Our target is a lipocalin-like domain-containing protein from Polyangiaceae.

Target sequence: MRTRVSTALALAIALPAVAGCSKSPRDRLQGRWLGESIVNAPSDQVTRATGWVTGTALDFSGSKVTVTIPAESPRNGTFKVTKAEGDRLTVAFLRPEGSRDEAEFQMGPDDKKLHWNIGGGQEIVLAKIQN

Starting nanobody, numbered sequentially along the chain: EVQLVESGGGLVQPGGSLRLSCAASGFTLSNYVSSWVRQAPGKGLEWIGRIDNDGSTSYNPSLKSLVTISRDNSKNTLYLQMNSLRAEDTATYYCATADEKGFAPVFRYWGQGTTVTVSS

Predicted structure:
Amino acid sequence: MRTRVSTALALAIALPAVAGCSKSPRDRLQGRWLGESIVNAPSDQVTRATGWVTGTALDFSGSKVTVTIPAESPRNGTFKVTKAEGDRLTVAFLRPEGSRDEAEFQMGPDDKKLHWNIGGGQEIVLAKIQN
Amino acid sequence: EVQLVESGGGLVQPGGSLRLSCAASGFTLSNYVSSWVRQAPGKGLEWIGRIDNDGSTSYNPSLKSLVTISRDNSKNTLYLQMNSLRAEDTATYYCATADEKGFAPVFRYWGQGTTVTVSS
């Protein structure tokens, strides 16, 4: 993974030429992430919410993102990491028609899980799919 | 507290019609995207359609001639009208409400479901 954000401009002096450089936030996101579980769903809804979440996927490829959800055609757009504080990432999503939205993620250990903060104290946990 | 309660399910003969209701409490439906989904026995979830904040609707293409979604804001209630029902429409029907985050509708609240059985 090879993507950096502007505050990693502390990196701009030491662009990719910096030895021992860790993966950029954009590079850490690359690949396909499949929904696995939901944290803090109301107990009487958790089974249905989990069924929906396990049909959810995020696919990051370069600067492009595809969002798959149950019962809808996949949505396509582009993304940019606008803030990175260690494993906590803020990602802007841009639709082809120009609308913009942001999402908060927390990268899990070894970049194998992605925690998507969906508000209300809830989060979707996605697992990276190995190819 | 937030609740969604579906009702109106039951046994119906092939070719029949049925209207399902989803009564919301603890929040205002018209501030959210609302969807109907169904789950047939032994199958995954199948999206039926949605109604947006502004009242515009979209439907699963395979079902769009058979279903109509509407919302009565004064009753805070979502409806699903189903016509020309067939055995394959046998399922548990759920309503759900969502905010959109990062391009995705995020269904935070679900009803308990109401069961429709289509049988001769």

Every structure and every shift in binding described here was computed, and none was measured.

## Round 1: Lys101Arg

Lys101Arg in the binder's CDR3, compared with the starting sequence, produced looser predicted binding. The lysine had rested against target Ile118. Arginine kept the positive charge, but the variant could not be placed reliably, so the contacts offered no explanation. The start remained the parent sequence.

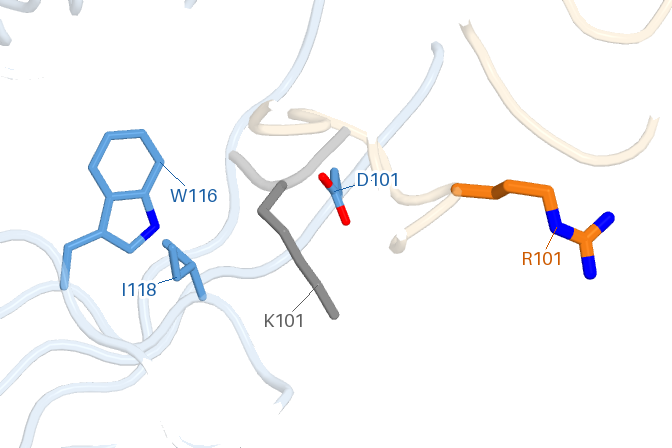
Lys101Arg laid onto the earlier pose, with the old side chain gray, the new one orange, and target Asp101, Trp116 and Ile118 blue. The close-ups each come from a single predicted structure, whose polar contacts are dashed; the text follows the consensus of the predictions, so the two can differ.

## Round 2: Glu100Trp and Phe103Ala

As a result of Glu100Trp and Phe103Ala, predicted affinity was lost. Consider what was removed: the glutamate had formed salt bridges with target Arg75 and Arg95, and the phenylalanine had nestled among target Val67, Phe93 and their neighbors. Either loss could have mattered, but the variant's pose was too uncertain to tell.

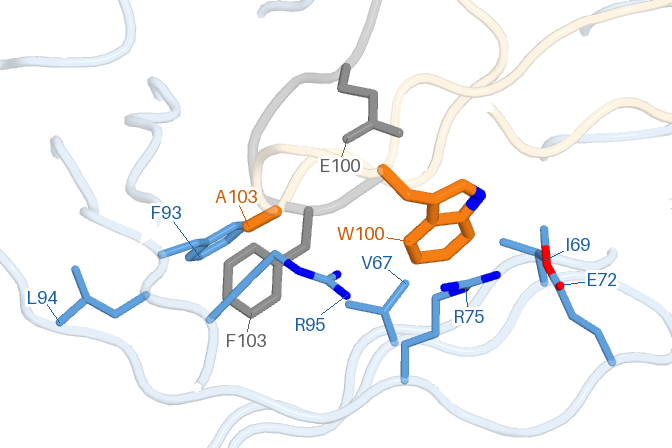
Glu100Trp and Phe103Ala, with target Val67, Arg75, Phe93 and Arg95.

## Round 3: Lys101Asn and Phe103Glu

Next came Lys101Asn with Phe103Glu; the binder was predicted to bind about as before. The asparagine only grazed target Asp101. The glutamate traded the ring's hydrophobic contacts for a salt bridge with target Arg95 and a hydrogen bond to Ser99, though it sat near the target's like-charged Glu97. Binder Glu100 lost both salt bridges, while binder Pro105 and Val106 added contacts. Gains and losses may have cancelled, and neither change was kept.

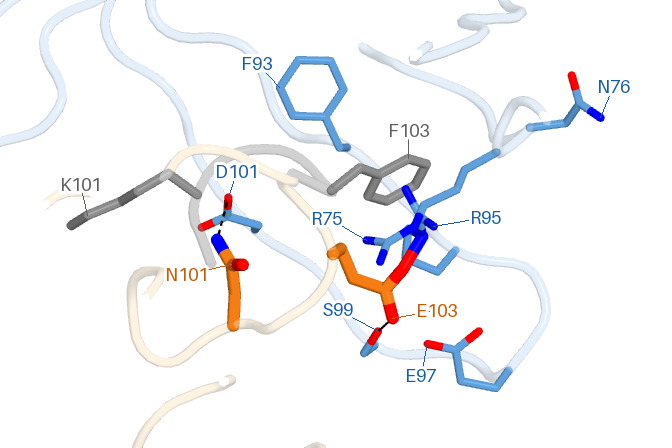
Lys101Asn and Phe103Glu, with target Arg95, Glu97, Ser99 and Asp101.

## Round 4: Gly102Asp and Phe103Trp

Gly102Asp and Phe103Trp, compared with the parent sequence, produced roughly equivalent modelled binding. The glycine's backbone hydrogen bond to target Asp101 disappeared, and the aspartate merely brushed target Arg95. Tryptophan occupied the phenylalanine's patch and reached target Val65, but salt bridges to target Glu72 and Arg75 were lost elsewhere. The pair was not carried forward.

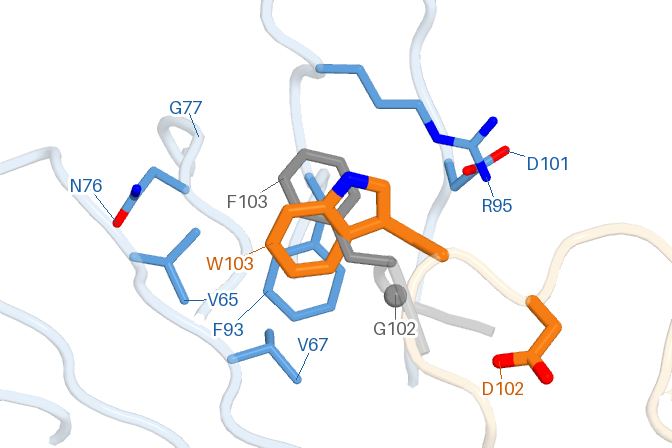
Gly102Asp and Phe103Trp, with target Val65, Val67, Phe93 and Arg95.

## Round 5: Phe103Ile

As a result of Phe103Ile, predicted affinity was gained. Isoleucine still touched target Val67, Phe93 and Arg95. Farther along the loop, binder Val106 reached target Ile124, and binder Arg108 made a backbone hydrogen bond to target Gln122. Salt bridges to target Glu72 and Arg95 were lost, but perhaps a smaller hydrophobic side chain let the loop settle better. This became the parent sequence.

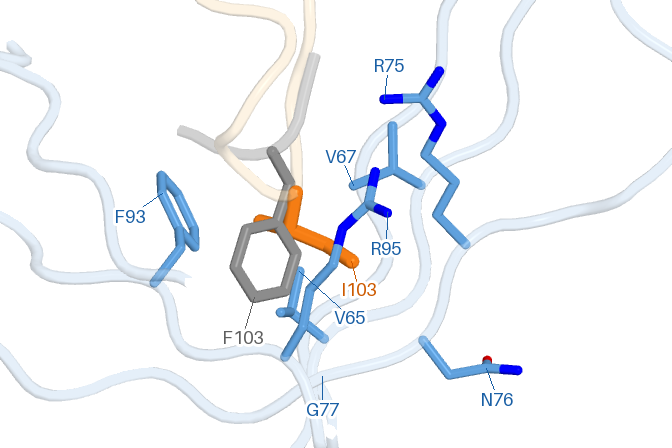
Phe103Ile, with target Val67, Arg75, Phe93 and Arg95.

## Round 6: Pro105Glu

Then came Pro105Glu; the binder was now expected to bind far more readily. Proline had lain against target Ile69 and Arg75, with a backbone hydrogen bond to Trp52. Glutamate preserved all that, leaned on the tryptophan too, and formed a salt bridge with the arginine. Its carbon stem and charged tip plausibly suited this mixed surface, although freeing the backbone from proline's ring may also have helped. The change joined Ile103 in the parent sequence.

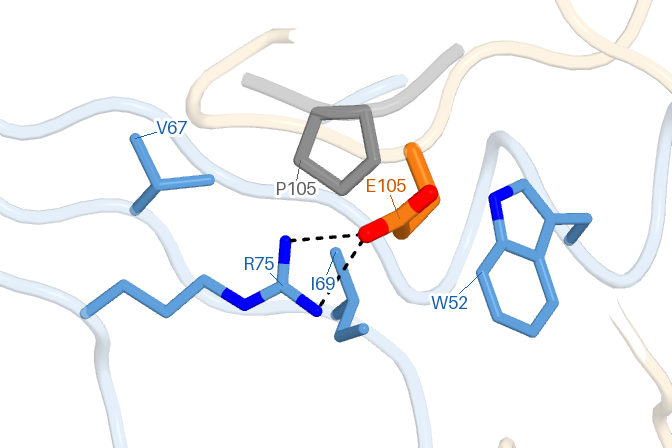
Pro105Glu, with target Trp52, Ile69 and Arg75.

## Round 7: Ile103Asp

Ile103Asp, set against the new parent sequence, produced looser predicted binding. Isoleucine had covered target Val67 and Phe93. Aspartate left them for target Trp116 and lay close to target Asp101, as binder Glu105 now did too. Lost hydrophobic contact and charge repulsion were the likely costs.

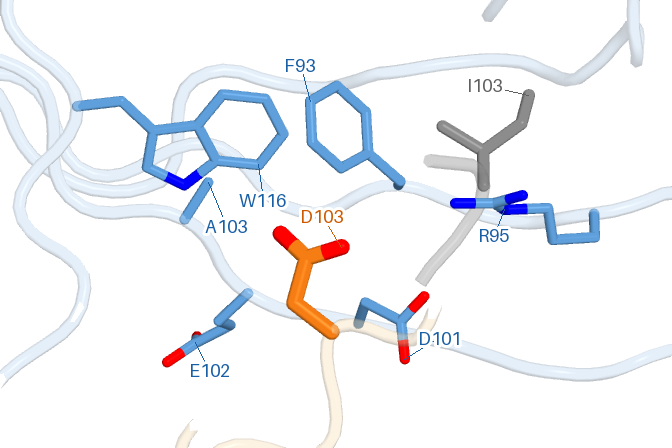
Ile103Asp, with the old binder laid onto the new pose beside target Phe93, Asp101 and Trp116.

## Round 8: Ile103Glu

With Ile103Glu, computed affinity fell. The longer acid also gave up target Val67 and Phe93 and ended up against target Asp101. Recall that glutamate was tolerated here in round 3, but in a different sequence, measured against phenylalanine, and paired with target Arg95. Isoleucine stayed.

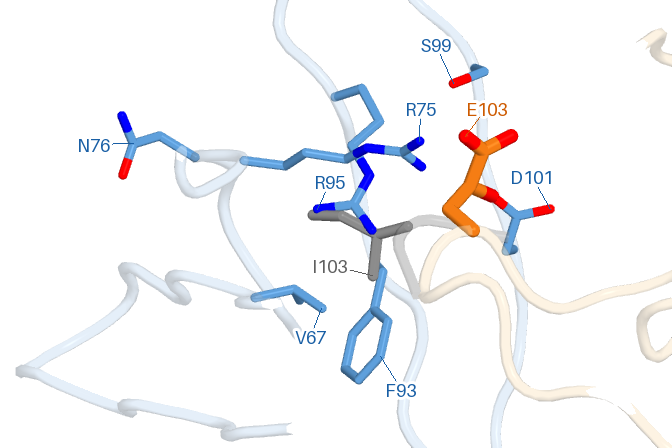
Ile103Glu, with target Val67, Phe93, Arg95 and Asp101.

## Round 9: Arg108Gln

The next change was Arg108Gln; the binder was predicted to bind much as before. Like arginine, glutamine hydrogen-bonded to the backbone of target Ile118, touched target Gly119 and kept the backbone bond to target Gln122. The positive charge therefore seemed dispensable. The parent sequence retained arginine.

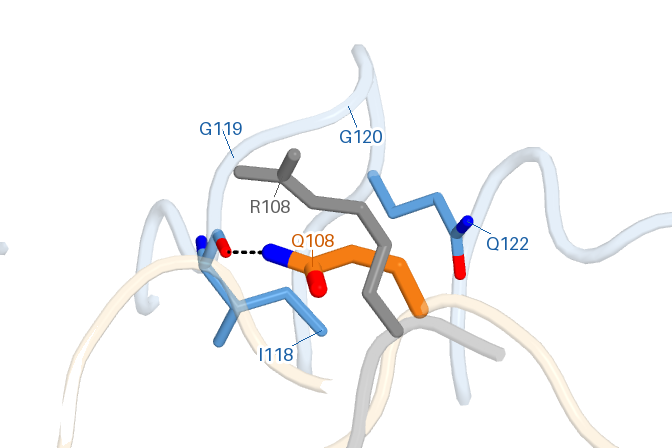
Arg108Gln, with target Ile118, Gly119, Gly120 and Gln122.

## Round 10: Gly102Phe and Phe107Gly

Gly102Phe and Phe107Gly, compared with the parent sequence, produced far looser modelled binding. The pose shifted: the new phenylalanine occupied the patch around target Val67 and Phe93, and binder Ile103 now met target Trp116. Meanwhile, glycine scarcely reached target Trp52, where the old ring had rested. Losing that aromatic contact or rearranging the loop could each have hurt, and both changes were dropped.

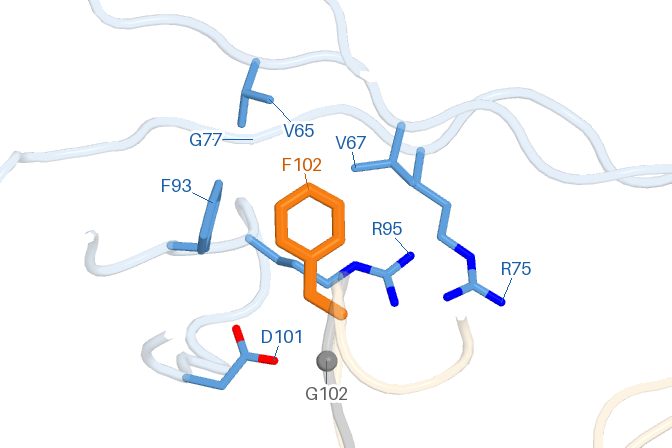
Gly102Phe, with target Val65, Val67, Phe93 and Arg95.

## Round 11: Ala104Pro

As a result of Ala104Pro, predicted affinity was lost. Alanine had sat against target Trp116, whereas proline only skimmed target Arg95 and Asp101. Binder Gly102 and Ile103 also lost backbone hydrogen bonds, despite new contacts nearby. Proline's rigid ring probably distorted this stretch, and alanine remained.

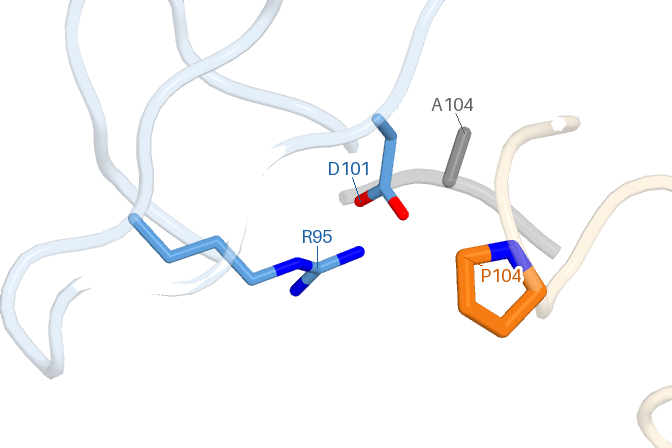
Ala104Pro, with the old binder laid onto the new pose beside target Arg95 and Asp101.

## Round 12: Val106Trp

With Val106Trp, the binder was expected to bind less readily. Tryptophan kept valine's contacts with target Trp116, Ile118 and Ile124 and added Val53 and Thr56, so touching more of the target was not enough. Binder Ile103 lost its backbone hydrogen bond to target Asp101, hinting that the bulk disturbed the loop. Valine stayed.

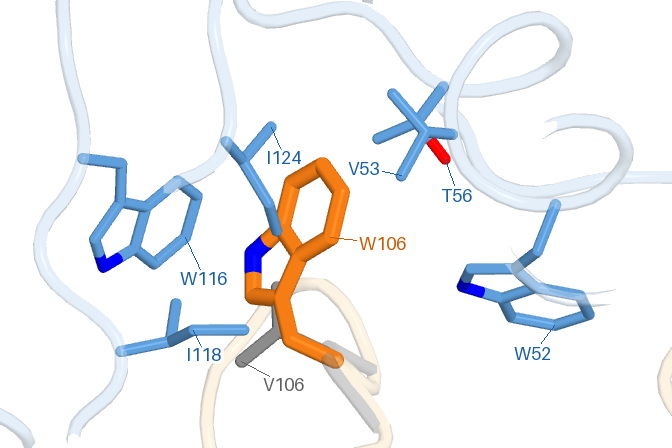
Val106Trp, with target Val53, Thr56, Trp116, Ile118 and Ile124.

## Round 13: Ile103His and Val106Trp

Ile103His with Val106Trp, compared with the parent sequence, produced far looser predicted binding. Histidine abandoned target Val67 and Phe93 for target Trp116 and a hydrogen bond to the backbone of target Glu102. The binder's tryptophan missed target Ile118. Since Val106Trp alone had cost less, the more polar histidine apparently added to the damage. Neither was kept.

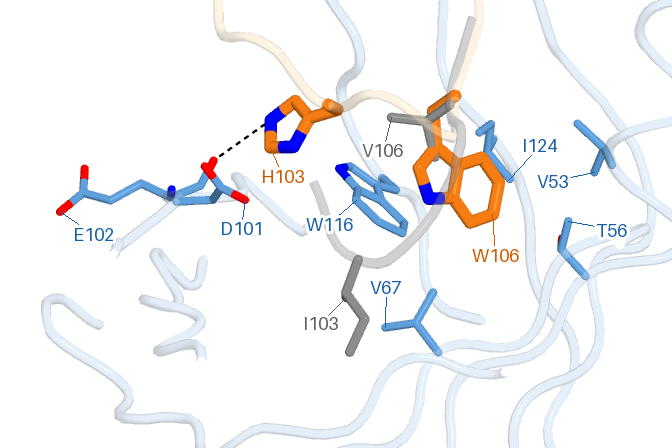
Ile103His and Val106Trp, with the old binder laid onto the new pose beside target Val67, Glu102, Trp116 and Ile124.

## Round 14: Arg108Phe and Tyr109Thr

As a result of Arg108Phe and Tyr109Thr, computed affinity was gained. Phenylalanine kept only the backbone hydrogen bond to target Gln122, shedding arginine's other contacts. Threonine formed a hydrogen bond with target Gln45, which tyrosine had hardly reached. That bond from a short polar side chain was a plausible contributor, but neither change was tested alone. Both entered the parent sequence.

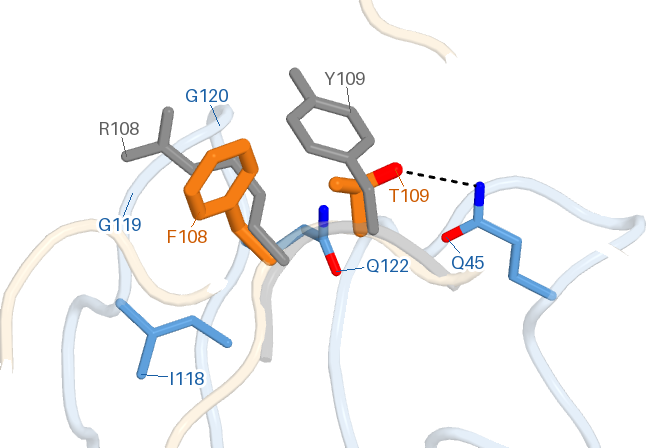
Arg108Phe and Tyr109Thr, with target Gln45, Ile118 and Gln122.

## Round 15: Glu105Pro and Phe108Leu

Then came Glu105Pro with Phe108Leu; the binder was predicted to bind far less readily. Leucine picked up contacts with target Ile118 and Gly119, but proline could not make the salt bridge to target Arg75, and binder Thr109 lost its bond to target Gln45. Round 6 pointed to the missing glutamate as the main cost, although leucine's share was unknown. Both changes were discarded.

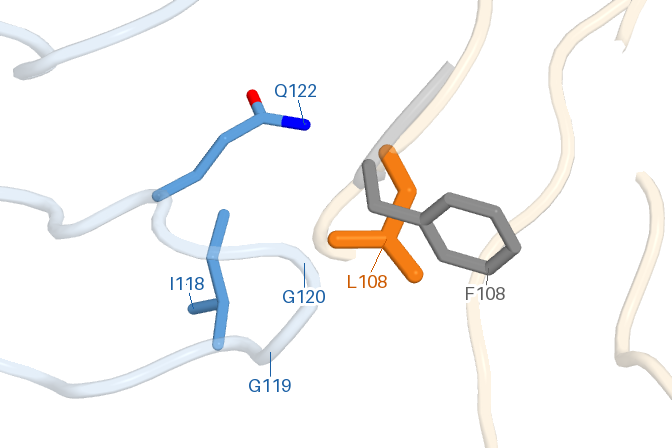
Phe108Leu, with target Ile118, Gly119 and Gln122.

## What the predictions favored

The best design came from round 14. It carried Phe103Ile, Pro105Glu, Arg108Phe and Tyr109Thr, had a confidently modelled interface, and was predicted to bind far better than the start.

Its sequence: EVQLVESGGGLVQPGGSLRLSCAASGFTLSNYVSSWVRQAPGKGLEWIGRIDNDGSTSYNPSLKSLVTISRDNSKNTLYLQMNSLRAEDTATYYCATADEKGIAEVFFTWGQGTTVTVSS

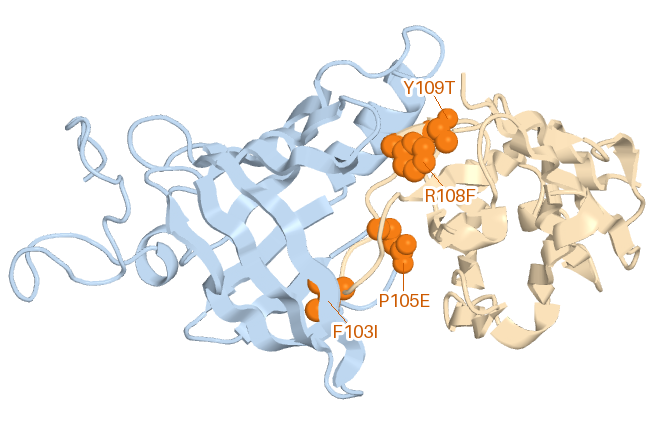
The whole final complex, with the target pale blue, the binder pale orange, and side chains that differ from the start as orange spheres.

So what did this target want? The predictions favored a CDR3 with glutamate at 105, reaching target Arg75 and Trp52, and a compact hydrophobic isoleucine at 103, against target Val67 and Phe93. They preferred small nonpolar residues, binder Ala104 and Val106, beside target Trp116. Binder Gly102 supplied backbone hydrogen bonds, and binder Phe107 met target Trp52, as did the untested framework residues Val37, Leu45, Trp47 and Trp110. Binder position 108 appeared to need no charge, and phenylalanine there was favored together with a hydrogen-bonding threonine at 109.

Within the binder, the predictions argued against replacing Ile103 with an acid or histidine, and against arginine at 101, proline at 104 or 105, and tryptophan at 106. They also disfavored pairing Glu100Trp with Phe103Ala, or Gly102Phe with Phe107Gly.